# Mutating a minibinder against a cyanobacterial glyoxalase-domain protein

The target is a glyoxalase/fosfomycin resistance/dioxygenase domain-containing protein from Cyanophyceae.

Target sequence: MANFSEIFVAIAADPWQEVVDFYRGLLNDEPASYSQDRYAEFLIQGLKLGIFKPSPQHQSEFTGTSGALSFCLEVDDLEEAIATVQALGGTIDSEISIASHGRECYAYDPAQNRLILHQSNAIQVNP

Starting binder: QRRLTRAERREFERRARRLLRPPARSHKRRHAGSGESMYVNVVGRLPDGTLFMMLFEIDAAGNIRVVRPPPQAIWFAPQ

Structure prediction before any mutation:
Amino acid sequence: MANFSEIFVAIAADPWQEVVDFYRGLLNDEPASYSQDRYAEFLIQGLKLGIFKPSPQHQSEFTGTSGALSFCLEVDDLEEAIATVQALGGTIDSEISIASHGRECYAYDPAQNRLILHQSNAIQVNP
Amino acid sequence: QRRLTRAERREFERRARRLLRPPARSHKRRHAGSGESMYVNVVGRLPDGTLFMMLFEIDAAGNIRVVRPPPQAIWFAPQ
């Protein structure tokens, strides 16, 4: 079978530190792996996210909407998550919409990588 | 400089496609919002710690393909 120990998604980040700090705050967690001004890894709800600083030779390949991430982050309180994103230097694509099992909106980190913030409908909390 | 074998590349692509396809009832919706393609960087780590990256395109219909040529992934390899 395959030799890969891990397969995960990565985003380009310039400026790198601002993006790492954004995810540190949003996730309320430290990077699982960190190489200053080059690369960091976060564990997000069972998935690994890599955040890399593009080299100058490749920076144009990662500018704009090319390579945009569509990671879905589950949140307990969508309005609180929106406020947190904005406080950390991100932006919100203003509309909350109905998705299959809850509410969601698009958010953007400081490097304009897209996130989906999703709050599930309360399923049934019986305890 | 390490290169992927054909078998390793096939397996990387297979696992990347599985990663990029959400379950039907998942939190992740179809990416058909604007009718434009979305692009996702996927990293594969070999047991020796070497990282490879491929760029995948997800079109408005949800089809996934490898964008060629892939970017050089070595730029962010762990120290």

All structures and binding outcomes here are computed predictions, not assay results.

## Trial 1: V43A

V43, on the binder's first strand, pairs its backbone with target F8 and packs against that residue. What V43A does, basically, is boost predicted binding, so it enters the parent sequence.

A43 keeps both contacts, while binder N41 gains a hydrogen bond to target F62, and binder L51 and M53 reach target F8 and A10, respectively. A smaller side chain may let its neighbors settle closer, although binder W75 and Q79 lose contacts.

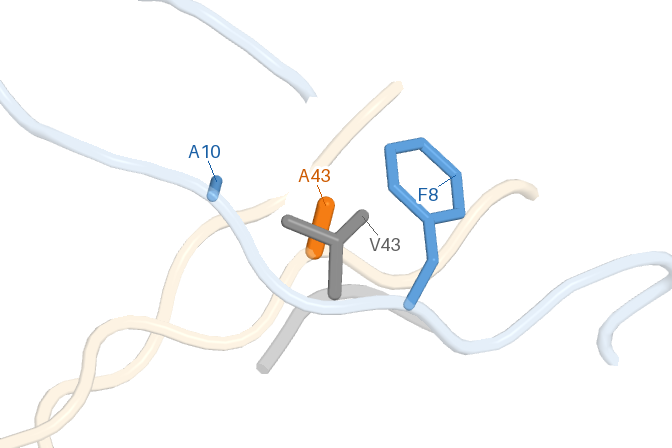
V43A beside target F8 and A10, with the old side chain gray, the new one orange and target residues blue. Throughout, dashed lines are the polar contacts of just the one model drawn; the description keeps to bonds found in a majority of the models.

## Trial 2: F12M, L19Y and R68K

In the binder's first helix, F12 touches target F4 and I7, and L19 touches target I7 and F8. Binder loop residue R68 meets target E61. With these mutations, the binder likely ranks below the parent sequence.

Y19 adds target V9, but M12 loses I7 and K68 leaves E61. Those losses may outweigh the gain, though no single mutation can be blamed.

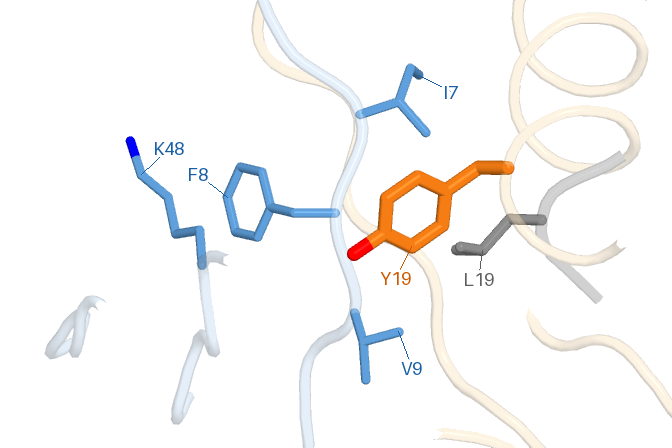
L19Y with target I7, F8, V9 and K48.

## Trial 3: A43Y

Binder A43 lies against target F8 in the paired strands. In the A43Y variant, the binder's predicted hold on the target is far weaker.

No reliable bound arrangement emerges. Since alanine also beats valine, this site probably has little room for an aromatic ring.

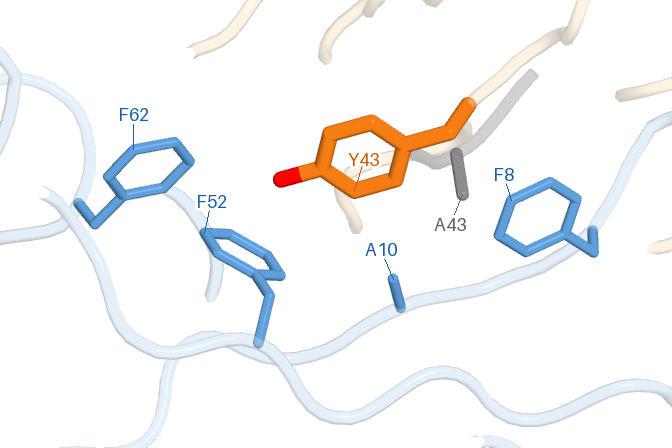
A43Y with target F8, A10, F52 and F62.

## Trial 4: L51F

L51, on the binder's second strand, rests against target F8 and Y39. Per the model, L51F probably lowers affinity for the target sharply.

The binder cannot be placed with confidence. Phenylalanine is also hydrophobic, but its rigid ring may fit poorly against these two aromatics.

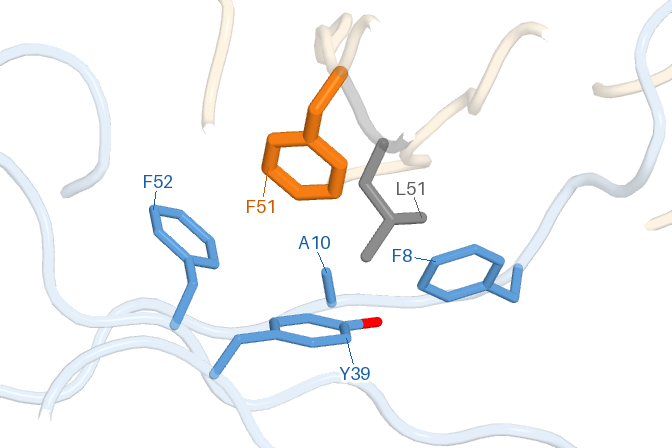
L51F with target F8, A10, Y39 and F52.

## Trial 5: M53W

Further along that strand, M53 contacts target A10, Y39, F52 and F62. The M53W variant is predicted to bind the target far worse.

Its new contacts are uncertain. Flexible methionine can presumably bend among these rings in a way that bulky tryptophan cannot.

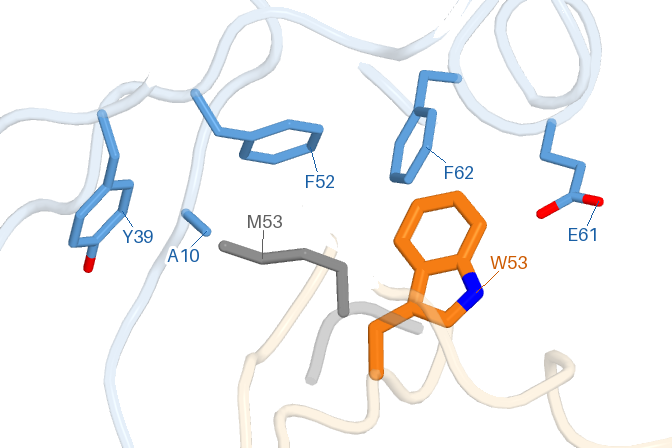
M53W with target A10, Y39, F52 and F62.

## Trial 6: L51A

This mutation trims the binder leucine that touches target F8 and Y39. With L51A, the binder likely ranks far below the parent sequence.

The model finds no convincing complex. With both larger and smaller replacements faring badly, the site appears to need something close to leucine's size and shape.

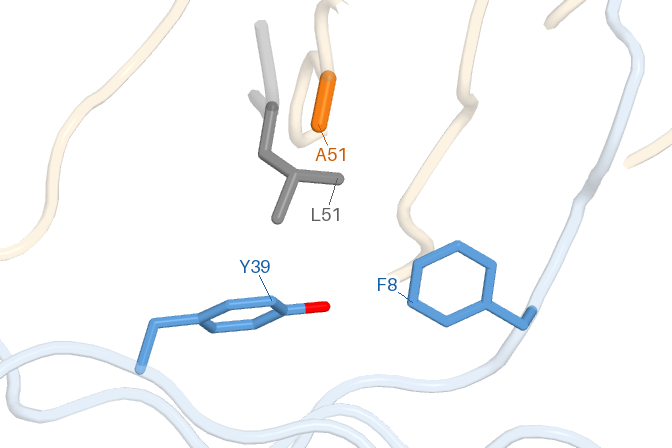
L51A with target F8 and Y39.

## Trial 7: H31N, Y39P and Q72E

Binder helix residue H31 grazes target Y106 and R114, binder strand residue Y39 contacts target G64, and binder loop residue Q72 brushes target F62. In this variant, the modelled hold on the target is about unchanged, and the parent sequence stays.

N31 has no lasting contact, P39 meets target T65, and E72 skims target Q57 and H58. Binder V40 and N41 each lose an interaction, so the contacts do not readily explain the tie.

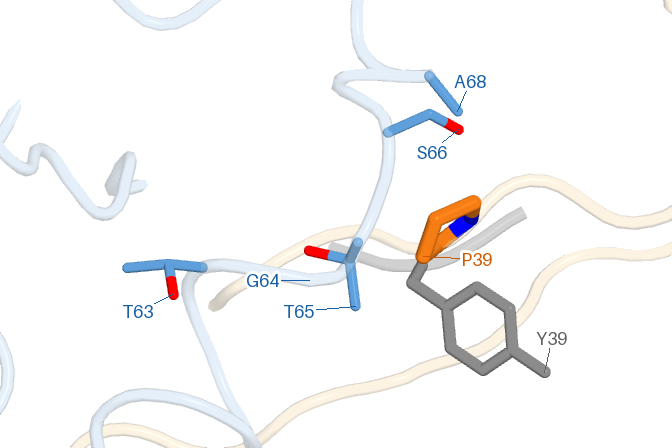
Binder Y39P with target G64, T65, S66 and A68.

## Trial 8: R29T, R30Y and P71L

In the binder's helix, R29 grazes target I116 and R30 has no regular partner. Binder loop residue P71 brushes target E61. Per the model, these mutations probably lower affinity greatly.

No dependable pose results, and such faint original contacts do not explain why. Changes in charge or in the binder's own shape could contribute.

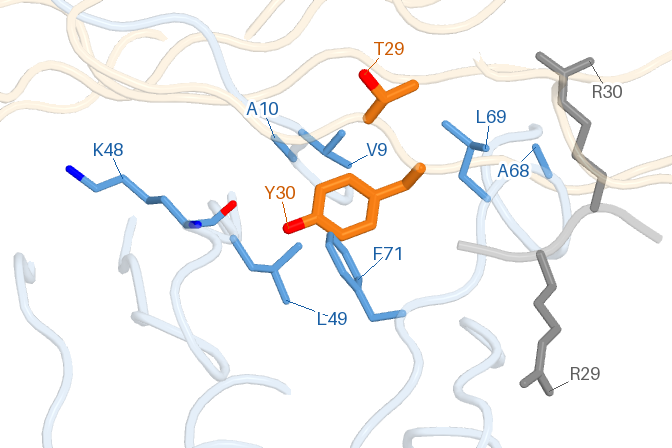
R29T and R30Y, with the variant laid onto the earlier design's pose, near target V9, K48, L69 and F71.

## Trial 9: A73Y

A73, on the binder's fourth strand, makes no consistent target contact. The A73Y variant is expected to bind about as well, and is not kept.

Y73 finds no partner either, suggesting that the added ring lies outside the interface.

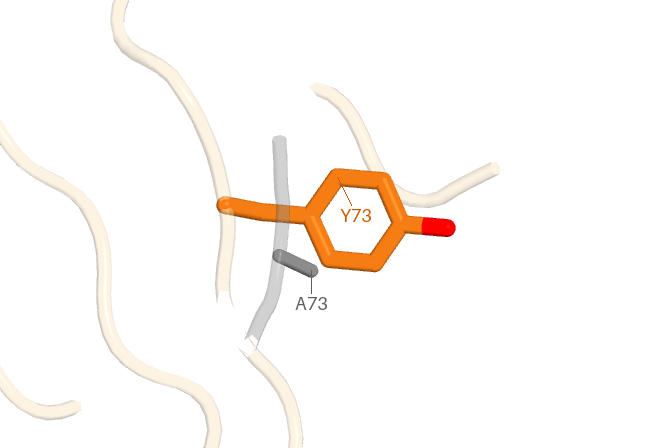
A73Y, with no target residue close enough to draw.

## Trial 10: E8I

Early in the binder's helix, E8 lies against target A2 and F4. What E8I does, in the prediction, is reduce binding severely.

I8 keeps both contacts, while binder L4 loses target F4. That hardly explains so large a drop, though beta-branched isoleucine may suit the helix less well than glutamate.

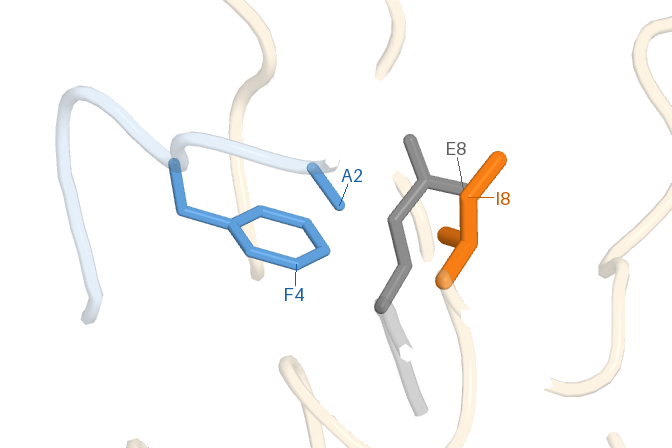
E8I with target A2 and F4.

## Trial 11: L19A, Y39F and L51G

Binder L19 touches target I7 and F8, binder Y39 touches target G64, and binder L51 touches target F8 and Y39. With these mutations, the binder likely ranks far below the parent sequence.

Its placement becomes uncertain. Removing the L51 side chain is a plausible cause, given L51A, but the other mutations may contribute.

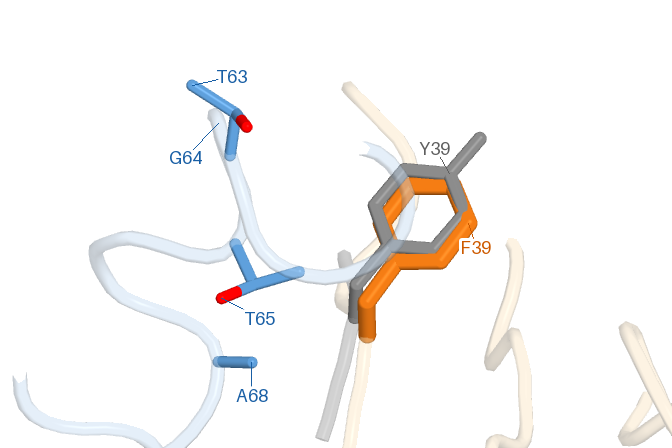
Binder Y39F with target T63, G64, T65 and A68.

## Trial 12: N41E

N41, on the binder's first strand, pairs with the backbone of target A10, contacts target A10, F52 and F62, and hydrogen-bonds to the F62 backbone. In the N41E variant, the computed hold on the target is weaker.

E41 retains only the strand pairing and F62 packing. An amide can donate a hydrogen bond to a backbone carbonyl whereas a carboxylate cannot, which probably matters here.

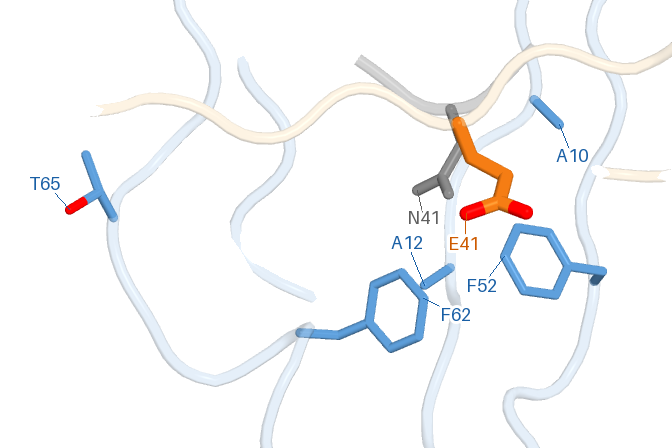
N41E with target A10, F52 and F62.

## Trial 13: P23Q

P23 sits in the binder's first helix without a stable target contact. Per the model, P23Q probably boosts affinity for the target, and it joins the parent sequence.

Q23 only brushes target V9 and S70. However, binder R30 and E36 gain salt bridges to target E104 and R114, respectively, and binder H31 hydrogen-bonds to target Y106. Proline disrupts helices, so replacing it may bring the following stretch into better alignment.

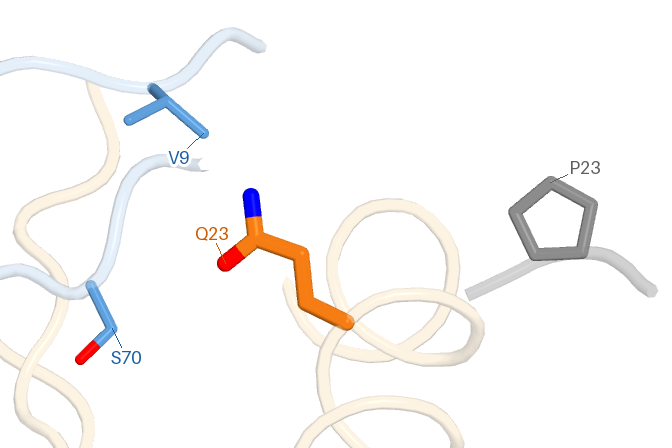
P23Q near target V9 and S70, with the old binder laid onto the new pose.

## Trial 14: N41D

Binder N41 still hydrogen-bonds to target A10 and F62, and aspartate is nearly the same shape. The N41D variant is predicted to bind the target worse.

D41 keeps the A10 pairing but loses F62. Despite some new contacts elsewhere, binder H31 also loses its bond to target Y106. As with glutamate, the missing amide is a likely cause.

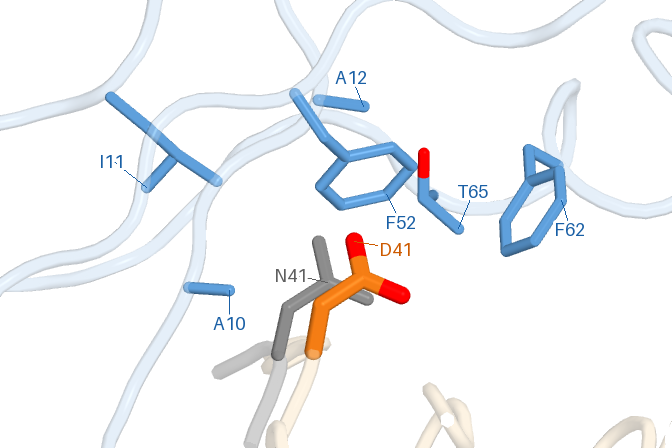
N41D with target A10, A12, F52 and F62.

## Trial 15: R30V

Binder R30 now forms a salt bridge with target E104 and leans on target I116. What R30V does, basically, is reduce predicted binding.

V30 holds neither contact, and binder M38 leaves target S70. Valine probably lacks both the reach and the charge for this site.

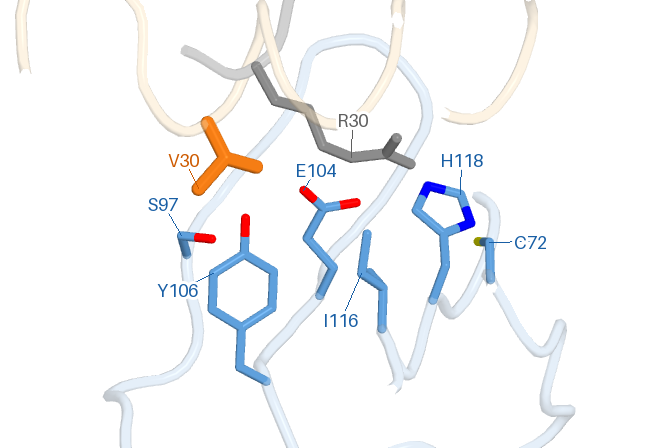
R30V with target E104, Y106 and I116.

## Trial 16: L55R, F76L and Q79N

L55, on the binder's second strand, skims target E61, F62 and G64. In the binder's tail, F76 grazes target R38 and Q79 has no regular partner. With these mutations, the binder likely ranks above the parent sequence, and all three are carried forward.

R55 lies against target F62 and hydrogen-bonds to its backbone. Binder P71 also gains F62, while L76 and N79 make no lasting contact. Arginine's long, hydrogen-donating side chain offers one explanation, but no variant separates the three mutations.

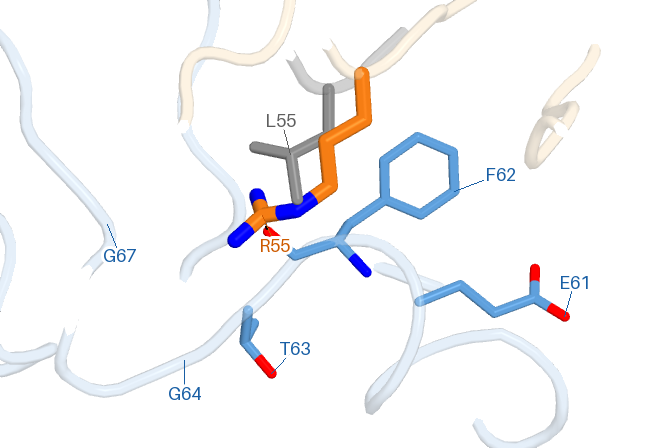
L55R with target E61, F62 and G64.

## Trial 17: R30M

Binder R30 still pairs with target E104 in the new parent sequence. In the R30M variant, the binder's predicted hold on the target is weaker.

M30 only grazes E104. Binder P71 loses target F62, although binder R68 and I74 gain contacts. Methionine keeps much of arginine's length, so the charge appears to matter.

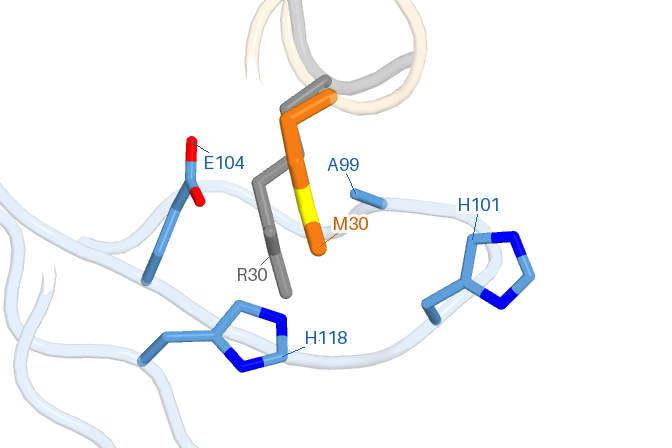
R30M near target H101, E104 and H118, with the old binder laid onto the new pose.

## Trial 18: R30M, L46M and A77D

Binder R30 bridges to target E104, binder strand residue L46 touches target F4, and A77 in the binder's tail has no steady partner. Per the model, this combination probably lowers affinity for the target.

M30 shifts onto target Y106, M46 keeps F4, and D77 brushes target S35 and R38. The lost salt bridge may be enough to explain this, since R30M alone also falls behind.

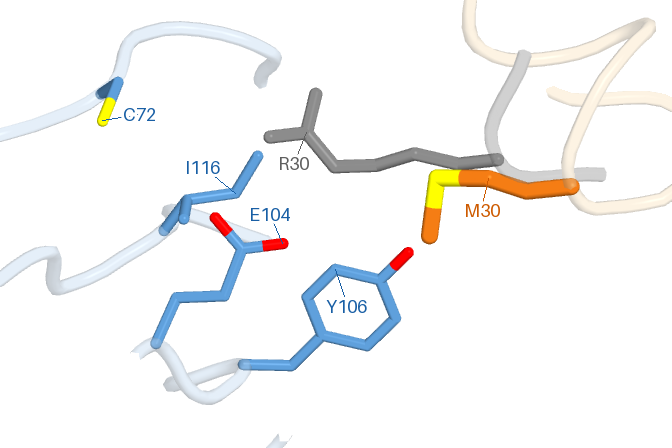
R30M with target C72, E104, Y106 and I116.

## Trial 19: N41D

Binder N41 pairs with target A10 and, now alongside binder R55, hydrogen-bonds to the target F62 backbone. The N41D variant is again expected to bind worse.

D41 keeps the strand pairing and F62 packing but loses the hydrogen bond to F62. Every acidic replacement here shares that loss, which suggests that a donor is needed.

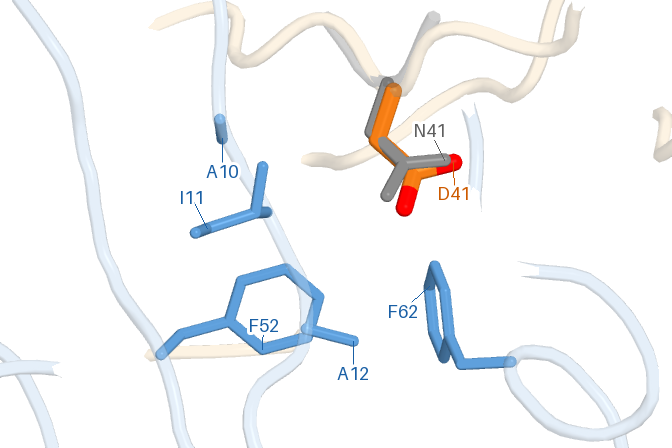
N41D with target A10, I11, F52 and F62.

## The final design and what the target wants

The best design carries V43A, P23Q, L55R, F76L and Q79N. It is predicted to bind far better than the starting binder, through a confidently modelled interface.

Final binder: QRRLTRAERREFERRARRLLRPQARSHKRRHAGSGESMYVNVAGRLPDGTLFMMRFEIDAAGNIRVVRPPPQAIWLAPN

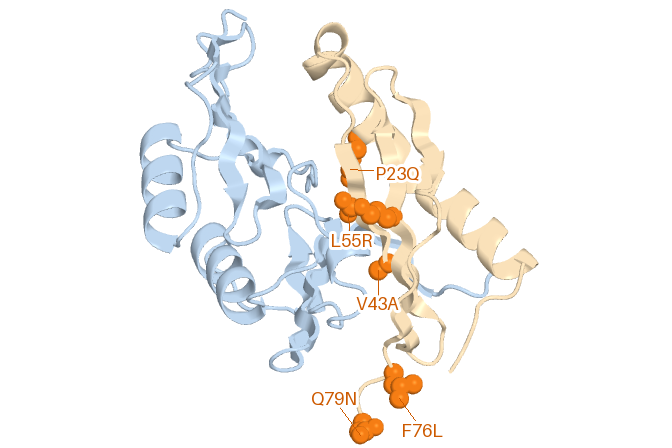
The final complex, with the target pale blue, the binder pale orange and side chains that differ from the start as orange spheres.

The predictions favor a binder strand that pairs backbone to backbone with the target: binder Y39 with target A68, N41 with A10, A43 with F8, and R45 with S5 and E6. Binder R45 also forms salt bridges with target E6 and E41. Along this strand, position 43 does best small, and position 41 as an amide that can bond to target F62.

Against the target's aromatic residues, the predictions favor medium-sized hydrophobic side chains, namely binder L51 and M53, while binder F12 and L19 cover target F4, I7 and F8. Along the helix, they favor glutamate at 8, glutamine over proline at 23, and a long, positive side chain at 30 facing target E104. Binder R55 adds a bond to target F62, though its separate value is untested.

The changes they disfavor are large rings at binder positions 43, 51 and 53, a shortened side chain at 51, acids at 41, isoleucine at 8 and uncharged residues at 30.